How does a small helical protein cover a greasy patch while satisfying the charged and polar groups around it? That is the problem at this site on a STAS/SEC14 domain-containing protein from Flavobacteriaceae, where hydrophobic side chains on helices lie beside loops bearing carboxylates and exposed backbone.

Target sequence: MPAKEVQLTFGKISIHDNFLVAKFNEGVLFNLENNRQLLNLANETFNGGNFGYISNRENSYAVDPMVYRESASITNLKAIAVVCNNDLTKRNAVEVERKFYKNDSSFKVFDNLEEAITWVKQMI

Starting 66-residue minibinder: DEEDAKILRAPIKKIEEALKKKDKDSQYLFEYAQYLYFLYSLVKDEKLKKKYDEANKKVKEYKASQ

Modelled complex:
Amino acid sequence: MPAKEVQLTFGKISIHDNFLVAKFNEGVLFNLENNRQLLNLANETFNGGNFGYISNRENSYAVDPMVYRESASITNLKAIAVVCNNDLTKRNAVEVERKFYKNDSSFKVFDNLEEAITWVKQMI
Amino acid sequence: DEEDAKILRAPIKKIEEALKKKDKDSQYLFEYAQYLYFLYSLVKDEKLKKKYDEANKKVKEYKASQ
């Protein structure tokens, strides 16, 4: 269970010992400014320690692929997991985001949150 | 750059095919508009801007109906 939740203007972030779980609001266009707010939260929370990030895509929203170009430069971000149990078209869109990240082995798509958490903990 | 543009063109084509074959889905339309916007930002092709304007209009109409 998460120990703390933080409400941001674009979504709710659940803070765990060394990873974040994000559930963004319906209809959000998640952009570079939004991502920088998340990165600031992570820096404040983990004090530069290694951490993971889980995008729980229960709501319909879109992510600017350039977010992943910026995130790829964050050396203590060790894993990005995307939880998406929707149809093939949605999972194919996530494949585009993975290609922008460039670190294929540290970006993975899962059908459920438990599998994503297990994997992220192994990557940290 | 050209690699980024190539990466964006693939999902645009797949979403266009999905939209032709399936009921309207706000997520597909939203992602379509987003990818068109990002591709236009890289390539500056007016055909892309027209597609973006049309897709974005439909997104706004869908949101207004919710």

Every structure and outcome here comes from computation, and none from measurement. Each round makes replacements in the parent, meaning the best design so far, and only an improvement is carried forward.

## Round 1: Two changes on helix 2

What do Q27E and F38M do together?

Result: Predicted affinity holds steady. The binder's Gln27 only grazes the target, whereas Glu27 rests on target Thr89. Met38 keeps contact with target Pro65 but trades Asp64 for Glu97 and Phe100 as the binder shifts.

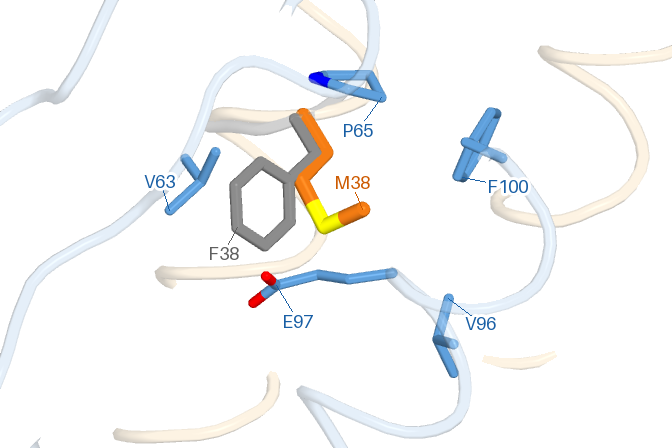
F38M near target Pro65, Glu97 and Phe100, with the old binder overlaid on the new pose (old side chain gray, new orange, target blue). These views use one predicted model apiece and draw its polar contacts as dashes; the discussion ignores those that don't recur across predictions.

## Round 2: Histidine at 35

What happens with Y35H on helix 2?

Result: The modelled interaction is about as strong. Tyrosine's packing against target Pro65 and Val96 gives way to a hydrogen bond with Asn92 in a shifted pose, apparently an even trade.

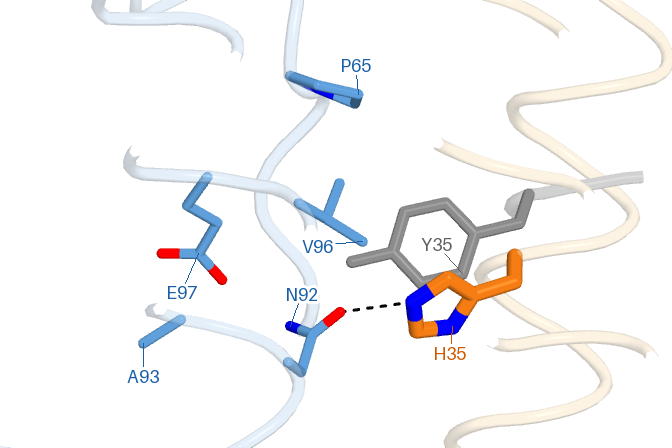
Y35H beside target Pro65, Asn92 and Val96.

## Round 3: Isoleucine at 30

How does F30I, removing a ring from helix 2, fare?

Result: Predicted binding is little changed. Isoleucine loses the ring's contacts with target Gly27 and Tyr61, but the binder resettles against target Leu29 and Met66, which may compensate.

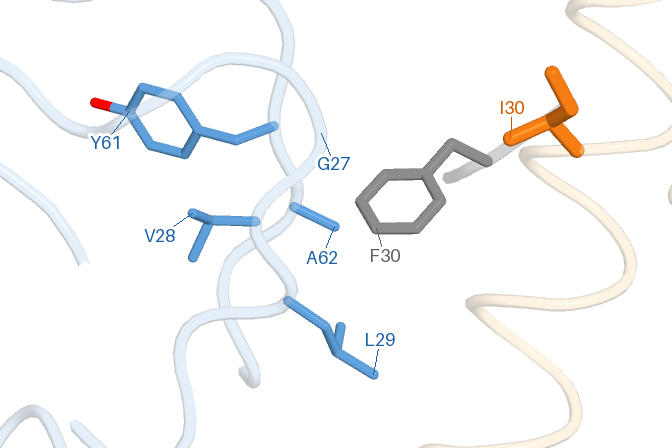
F30I beside target Gly27 and Tyr61.

## Round 4: Histidine at 18

What does A18H do on helix 1?

Result: Predicted affinity stays level. Neither side chain makes a lasting target contact. Elsewhere, the binder's Leu8 slips off target Phe100, while its Ile7 and Glu31 gain packing.

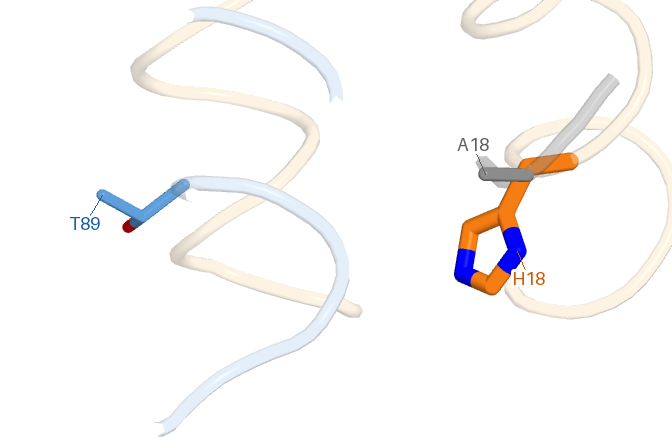
A18H with target Thr89.

## Round 5: Rings at 7 and 27

What follows from I7F with Q27H?

Result: Predicted affinity falls. In the parent, Ile7 on helix 1 lies against target Lys99 and Phe100. A rigid ring may fit poorly there, but the variant cannot be placed reliably, and either replacement could be responsible.

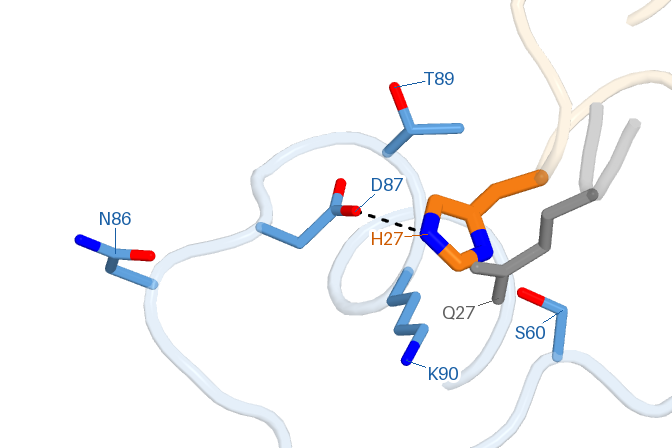
Q27H near target Ser60, Asn86 and Lys90.

## Round 6: Tyrosine at 8

How does helix 1 respond to L8Y?

Result: The replacement is predicted to weaken binding. The parent's Leu8 touches target Phe100. Tyrosine could in principle pair with that ring, but no dependable binding arrangement emerges.

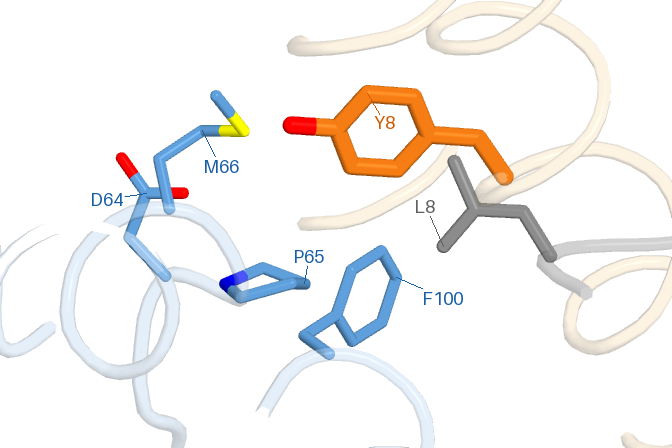
L8Y near target Pro65, Met66 and Phe100.

## Round 7: Arginine at 8

What about a positive charge, L8R?

Result: The modelled interaction gets weaker. Arginine may be a poor partner for target Phe100 and nearby Arg69, though the uncertain pose leaves this a guess.

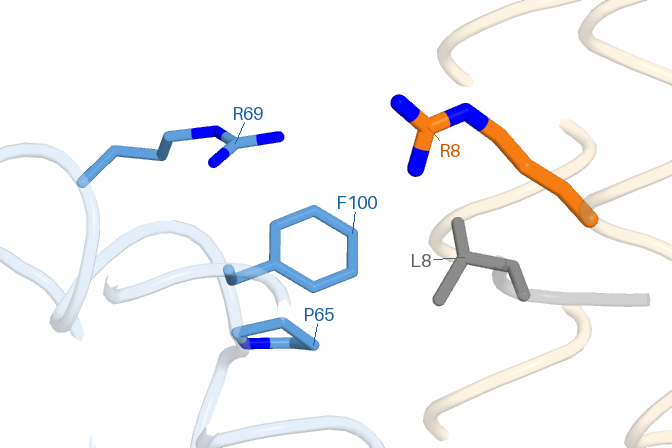
L8R overlaid on the earlier pose, near target Arg69 and Phe100.

## Round 8: Larger residues at 4 and 7

What do D4E and I7W do to helix 1?

Result: The pair is predicted to destabilize the complex. The parent's Asp4 forms a salt bridge with target Arg69 and, like Ile7, touches target Phe100. Charge is preserved, so added size is a plausible cause, but there is no reliable pose to check.

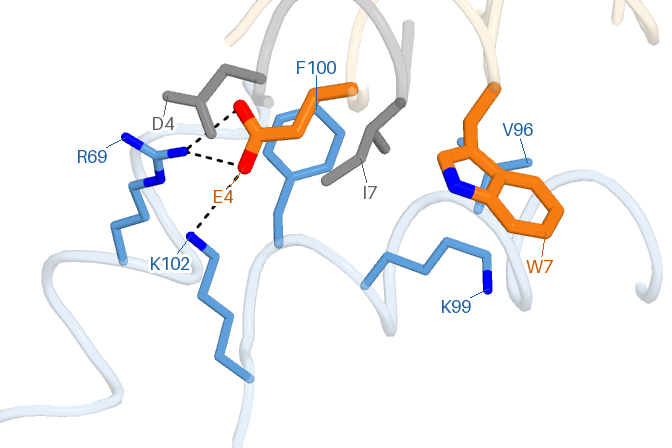
D4E and I7W near target Arg69, Lys99 and Phe100.

## Round 9: A ring and an acid

How does L8Y behave alongside Q27D?

Result: Predicted affinity falls, and the binder's placement is unclear. Since L8Y alone does likewise, replacing the leucine beside target Phe100 could be explanation enough.

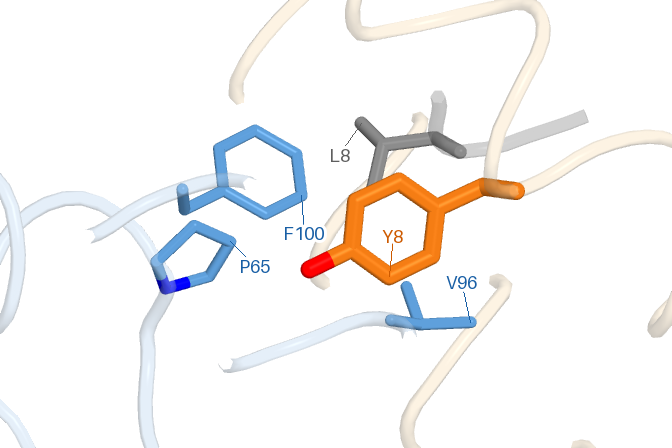
L8Y near target Pro65, Val96 and Phe100.

## Round 10: Histidine and serine

What comes of Q27H with Y35S?

Result: Modelled binding stays about the same. Ser35 gives up tyrosine's packing on target Pro65 and Val96. In the shifted pose, His27 hydrogen-bonds to target Ser60 and touches Asn86, perhaps offsetting the loss.

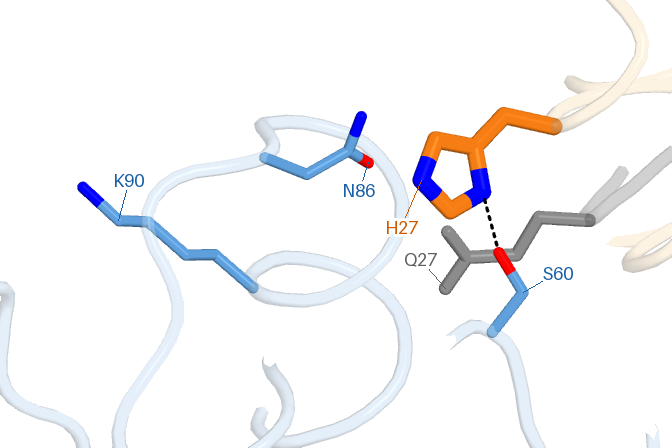
Q27H beside target Ser60 and Asn86.

## Round 11: Valine and tyrosine

How do D4V and P11Y affect helix 1?

Result: They are predicted to impair binding. Valine cannot keep the salt bridge to target Arg69, and tyrosine is much larger than the proline resting on target Val96. Either could matter, and the pose is unresolved.

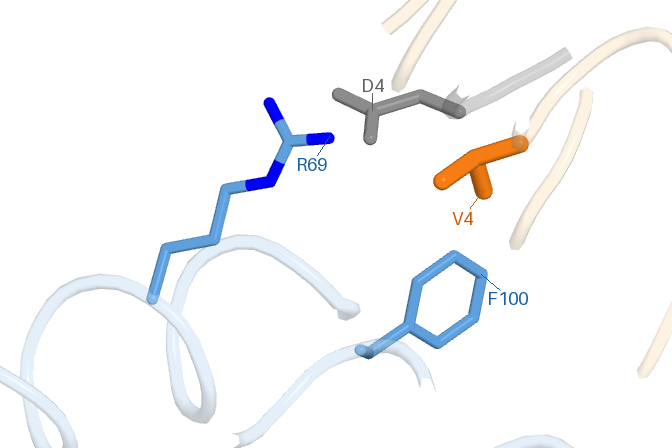
D4V near target Arg69 and Phe100.

## Round 12: Tryptophan at 8

What does the largest aromatic, L8W, bring?

Result: The modelled interaction weakens, with no trustworthy pose. Tyrosine, arginine and tryptophan all exceed leucine in size, suggesting limited room beside target Phe100.

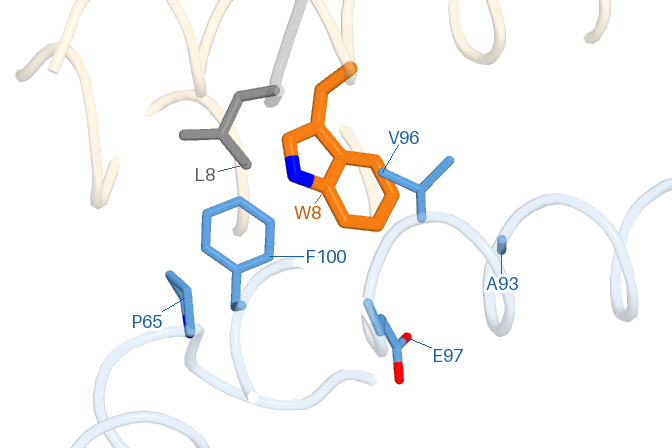
L8W near target Pro65, Val96 and Phe100.

## Round 13: A hydroxyl at 30

What difference does F30Y make?

Result: Predicted affinity rises, and this variant becomes the parent. The ring keeps its contacts with target Gly27 and Tyr61, adds Ser60, and now touches and hydrogen-bonds to target Glu26. Tyrosine probably suits these loops because it offers the carboxylate a donor while preserving aromatic packing.

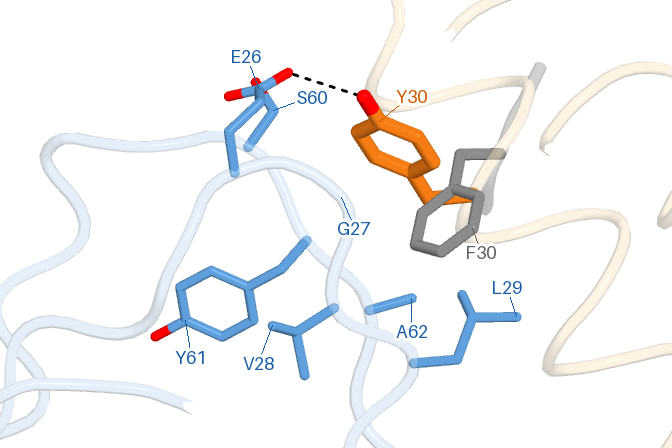
F30Y among target Glu26, Gly27, Ser60 and Tyr61.

## Round 14: Neighbours on helix 2

What happens with Y30T and E31L?

Result: The combination is predicted to weaken binding. Thr30 loses the bond to target Glu26 and merely brushes Gly27. Leu31 meets target Lys90, abandoning glutamate's contact with Ala62 and hydrogen bond to Asn92. The binder shifts, and its Lys14 loses a salt bridge to target Glu95. Lost polar pairings may explain the decline, but neither replacement is tested alone.

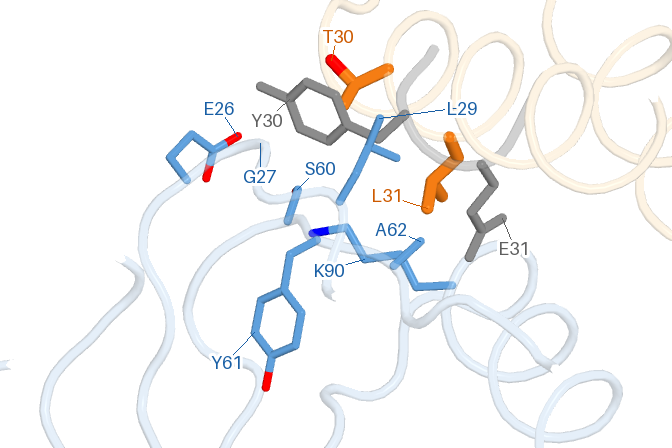
Y30T and E31L near target Glu26, Gly27 and Lys90.

## Round 15: Shorter residues at 26 and 31

How do S26G and E31D on helix 2 fare?

Result: The modelled interaction gets stronger, and both pass into the parent. Gly26 loses serine's hydrogen bond to target Glu26. Asp31 gives up target Ala62 and Asn92 and approaches the like-charged Glu97. The binder's Gln27 and Tyr28 do gain packing around target Thr89, but the contacts do not readily explain the improvement.

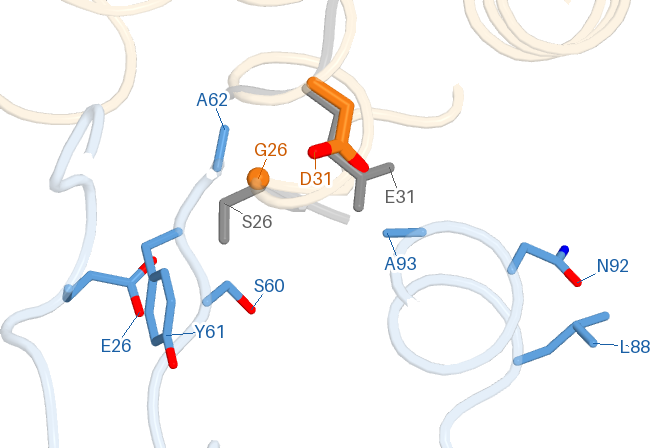
S26G and E31D near target Glu26, Ala62 and Asn92.

## Round 16: Threonine at 38

What does F38T, exchanging a ring for a small polar group, do?

Result: Predicted affinity rises sharply, making this the new parent. Threonine keeps phenylalanine's contacts with target Pro65 and Met66, lets go of Phe100, and hydrogen-bonds to Asp64. Its methyl and hydroxyl groups seem well matched to a spot where nonpolar surface meets an acid. Elsewhere, the binder's Ile7 reaches target Val96, and its Gln27 and Tyr28 move onto target Leu88.

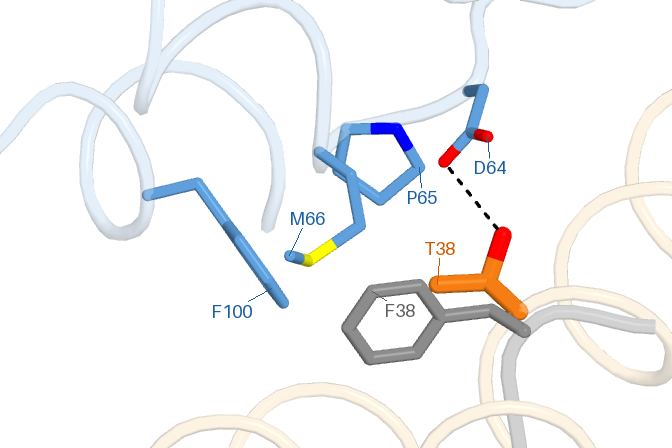
F38T beside target Asp64, Pro65 and Met66.

## Round 17: Two tyrosines

What follows from Y30F with Y35S?

Result: The pair is predicted to destabilize the complex greatly. The binder's Phe30 still lies against the loops but cannot hydrogen-bond to target Glu26, while Ser35 loses target Pro65, Asn92 and Val96. Round 13 suggests that the hydroxyl at 30 matters. The share due to Y35S is unclear, since an earlier parent tolerates it alongside Q27H.

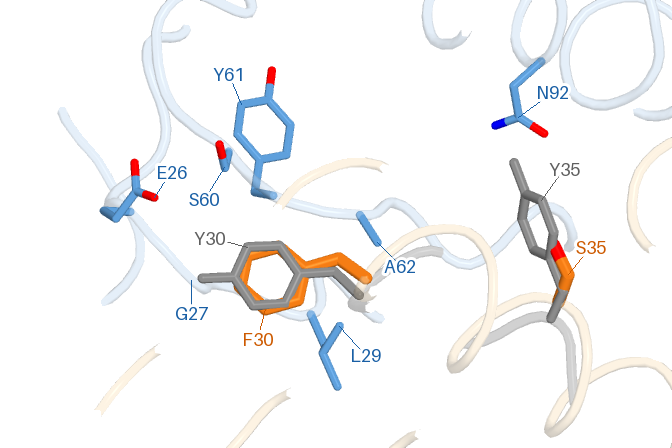
Y30F and Y35S with target Glu26, Tyr61 and Asn92.

## Round 18: Lysine at 37

What does Y37K do on helix 2?

Result: Predicted affinity is essentially unchanged, so the parent stays. Neither residue steadily touches the target, which probably explains the indifference.

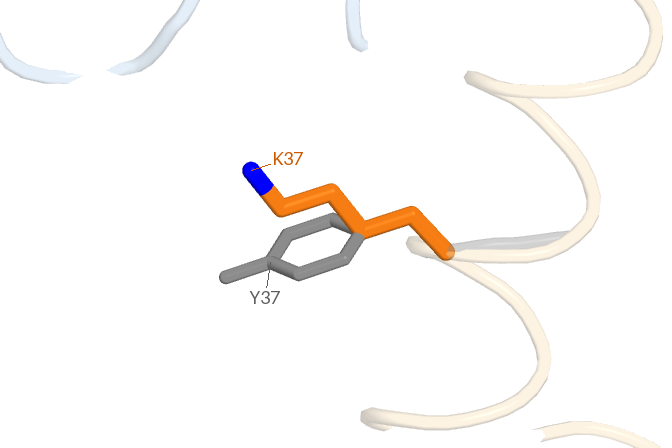
Y37K, with no target residue close enough to draw.

## What this target wants

The best design carries S26G, F30Y, E31D and F38T. Its interface is modelled with confidence, and it is predicted to bind far better than the start.

Final sequence: DEEDAKILRAPIKKIEEALKKKDKDGQYLYDYAQYLYTLYSLVKDEKLKKKYDEANKKVKEYKASQ

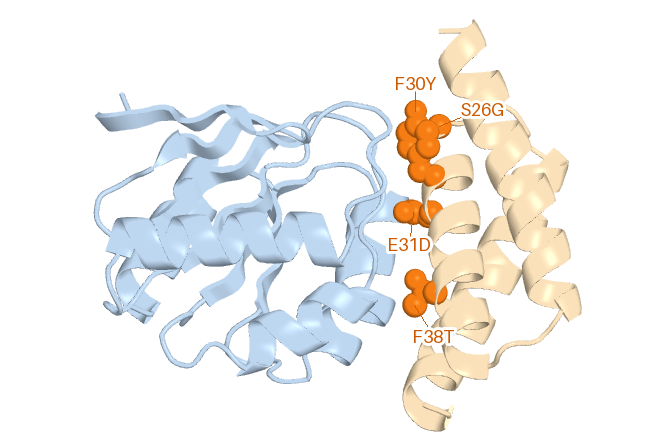
The final complex, with the target pale blue, the binder pale orange and side chains that differ from the start as orange spheres.

On helix 1, the predictions favor keeping Asp4 paired with target Arg69, Lys14 paired with target Glu95, and the compact, nonpolar Ile7, Leu8 and Pro11 over target Val96 and Phe100. They argue against larger residues at binder position 8 and, less certainly, at 7 and 11, which change only in paired replacements.

On helix 2, they favor side chains that combine packing with a hydrogen bond to a target acid: Tyr30 for Glu26 and especially Thr38 for Asp64. The binder's Gly26 and Asp31 are favored as a pair, with Asp31 bonding to target Asn92 in the final model. Its Gln34 and Tyr35 cover the target from Ala62 to Pro65, and losing both tyrosines at 30 and 35 is best avoided. Overall, the models prefer modest hydrophobic residues on the greasy patch and well-placed hydroxyls at its acidic edge.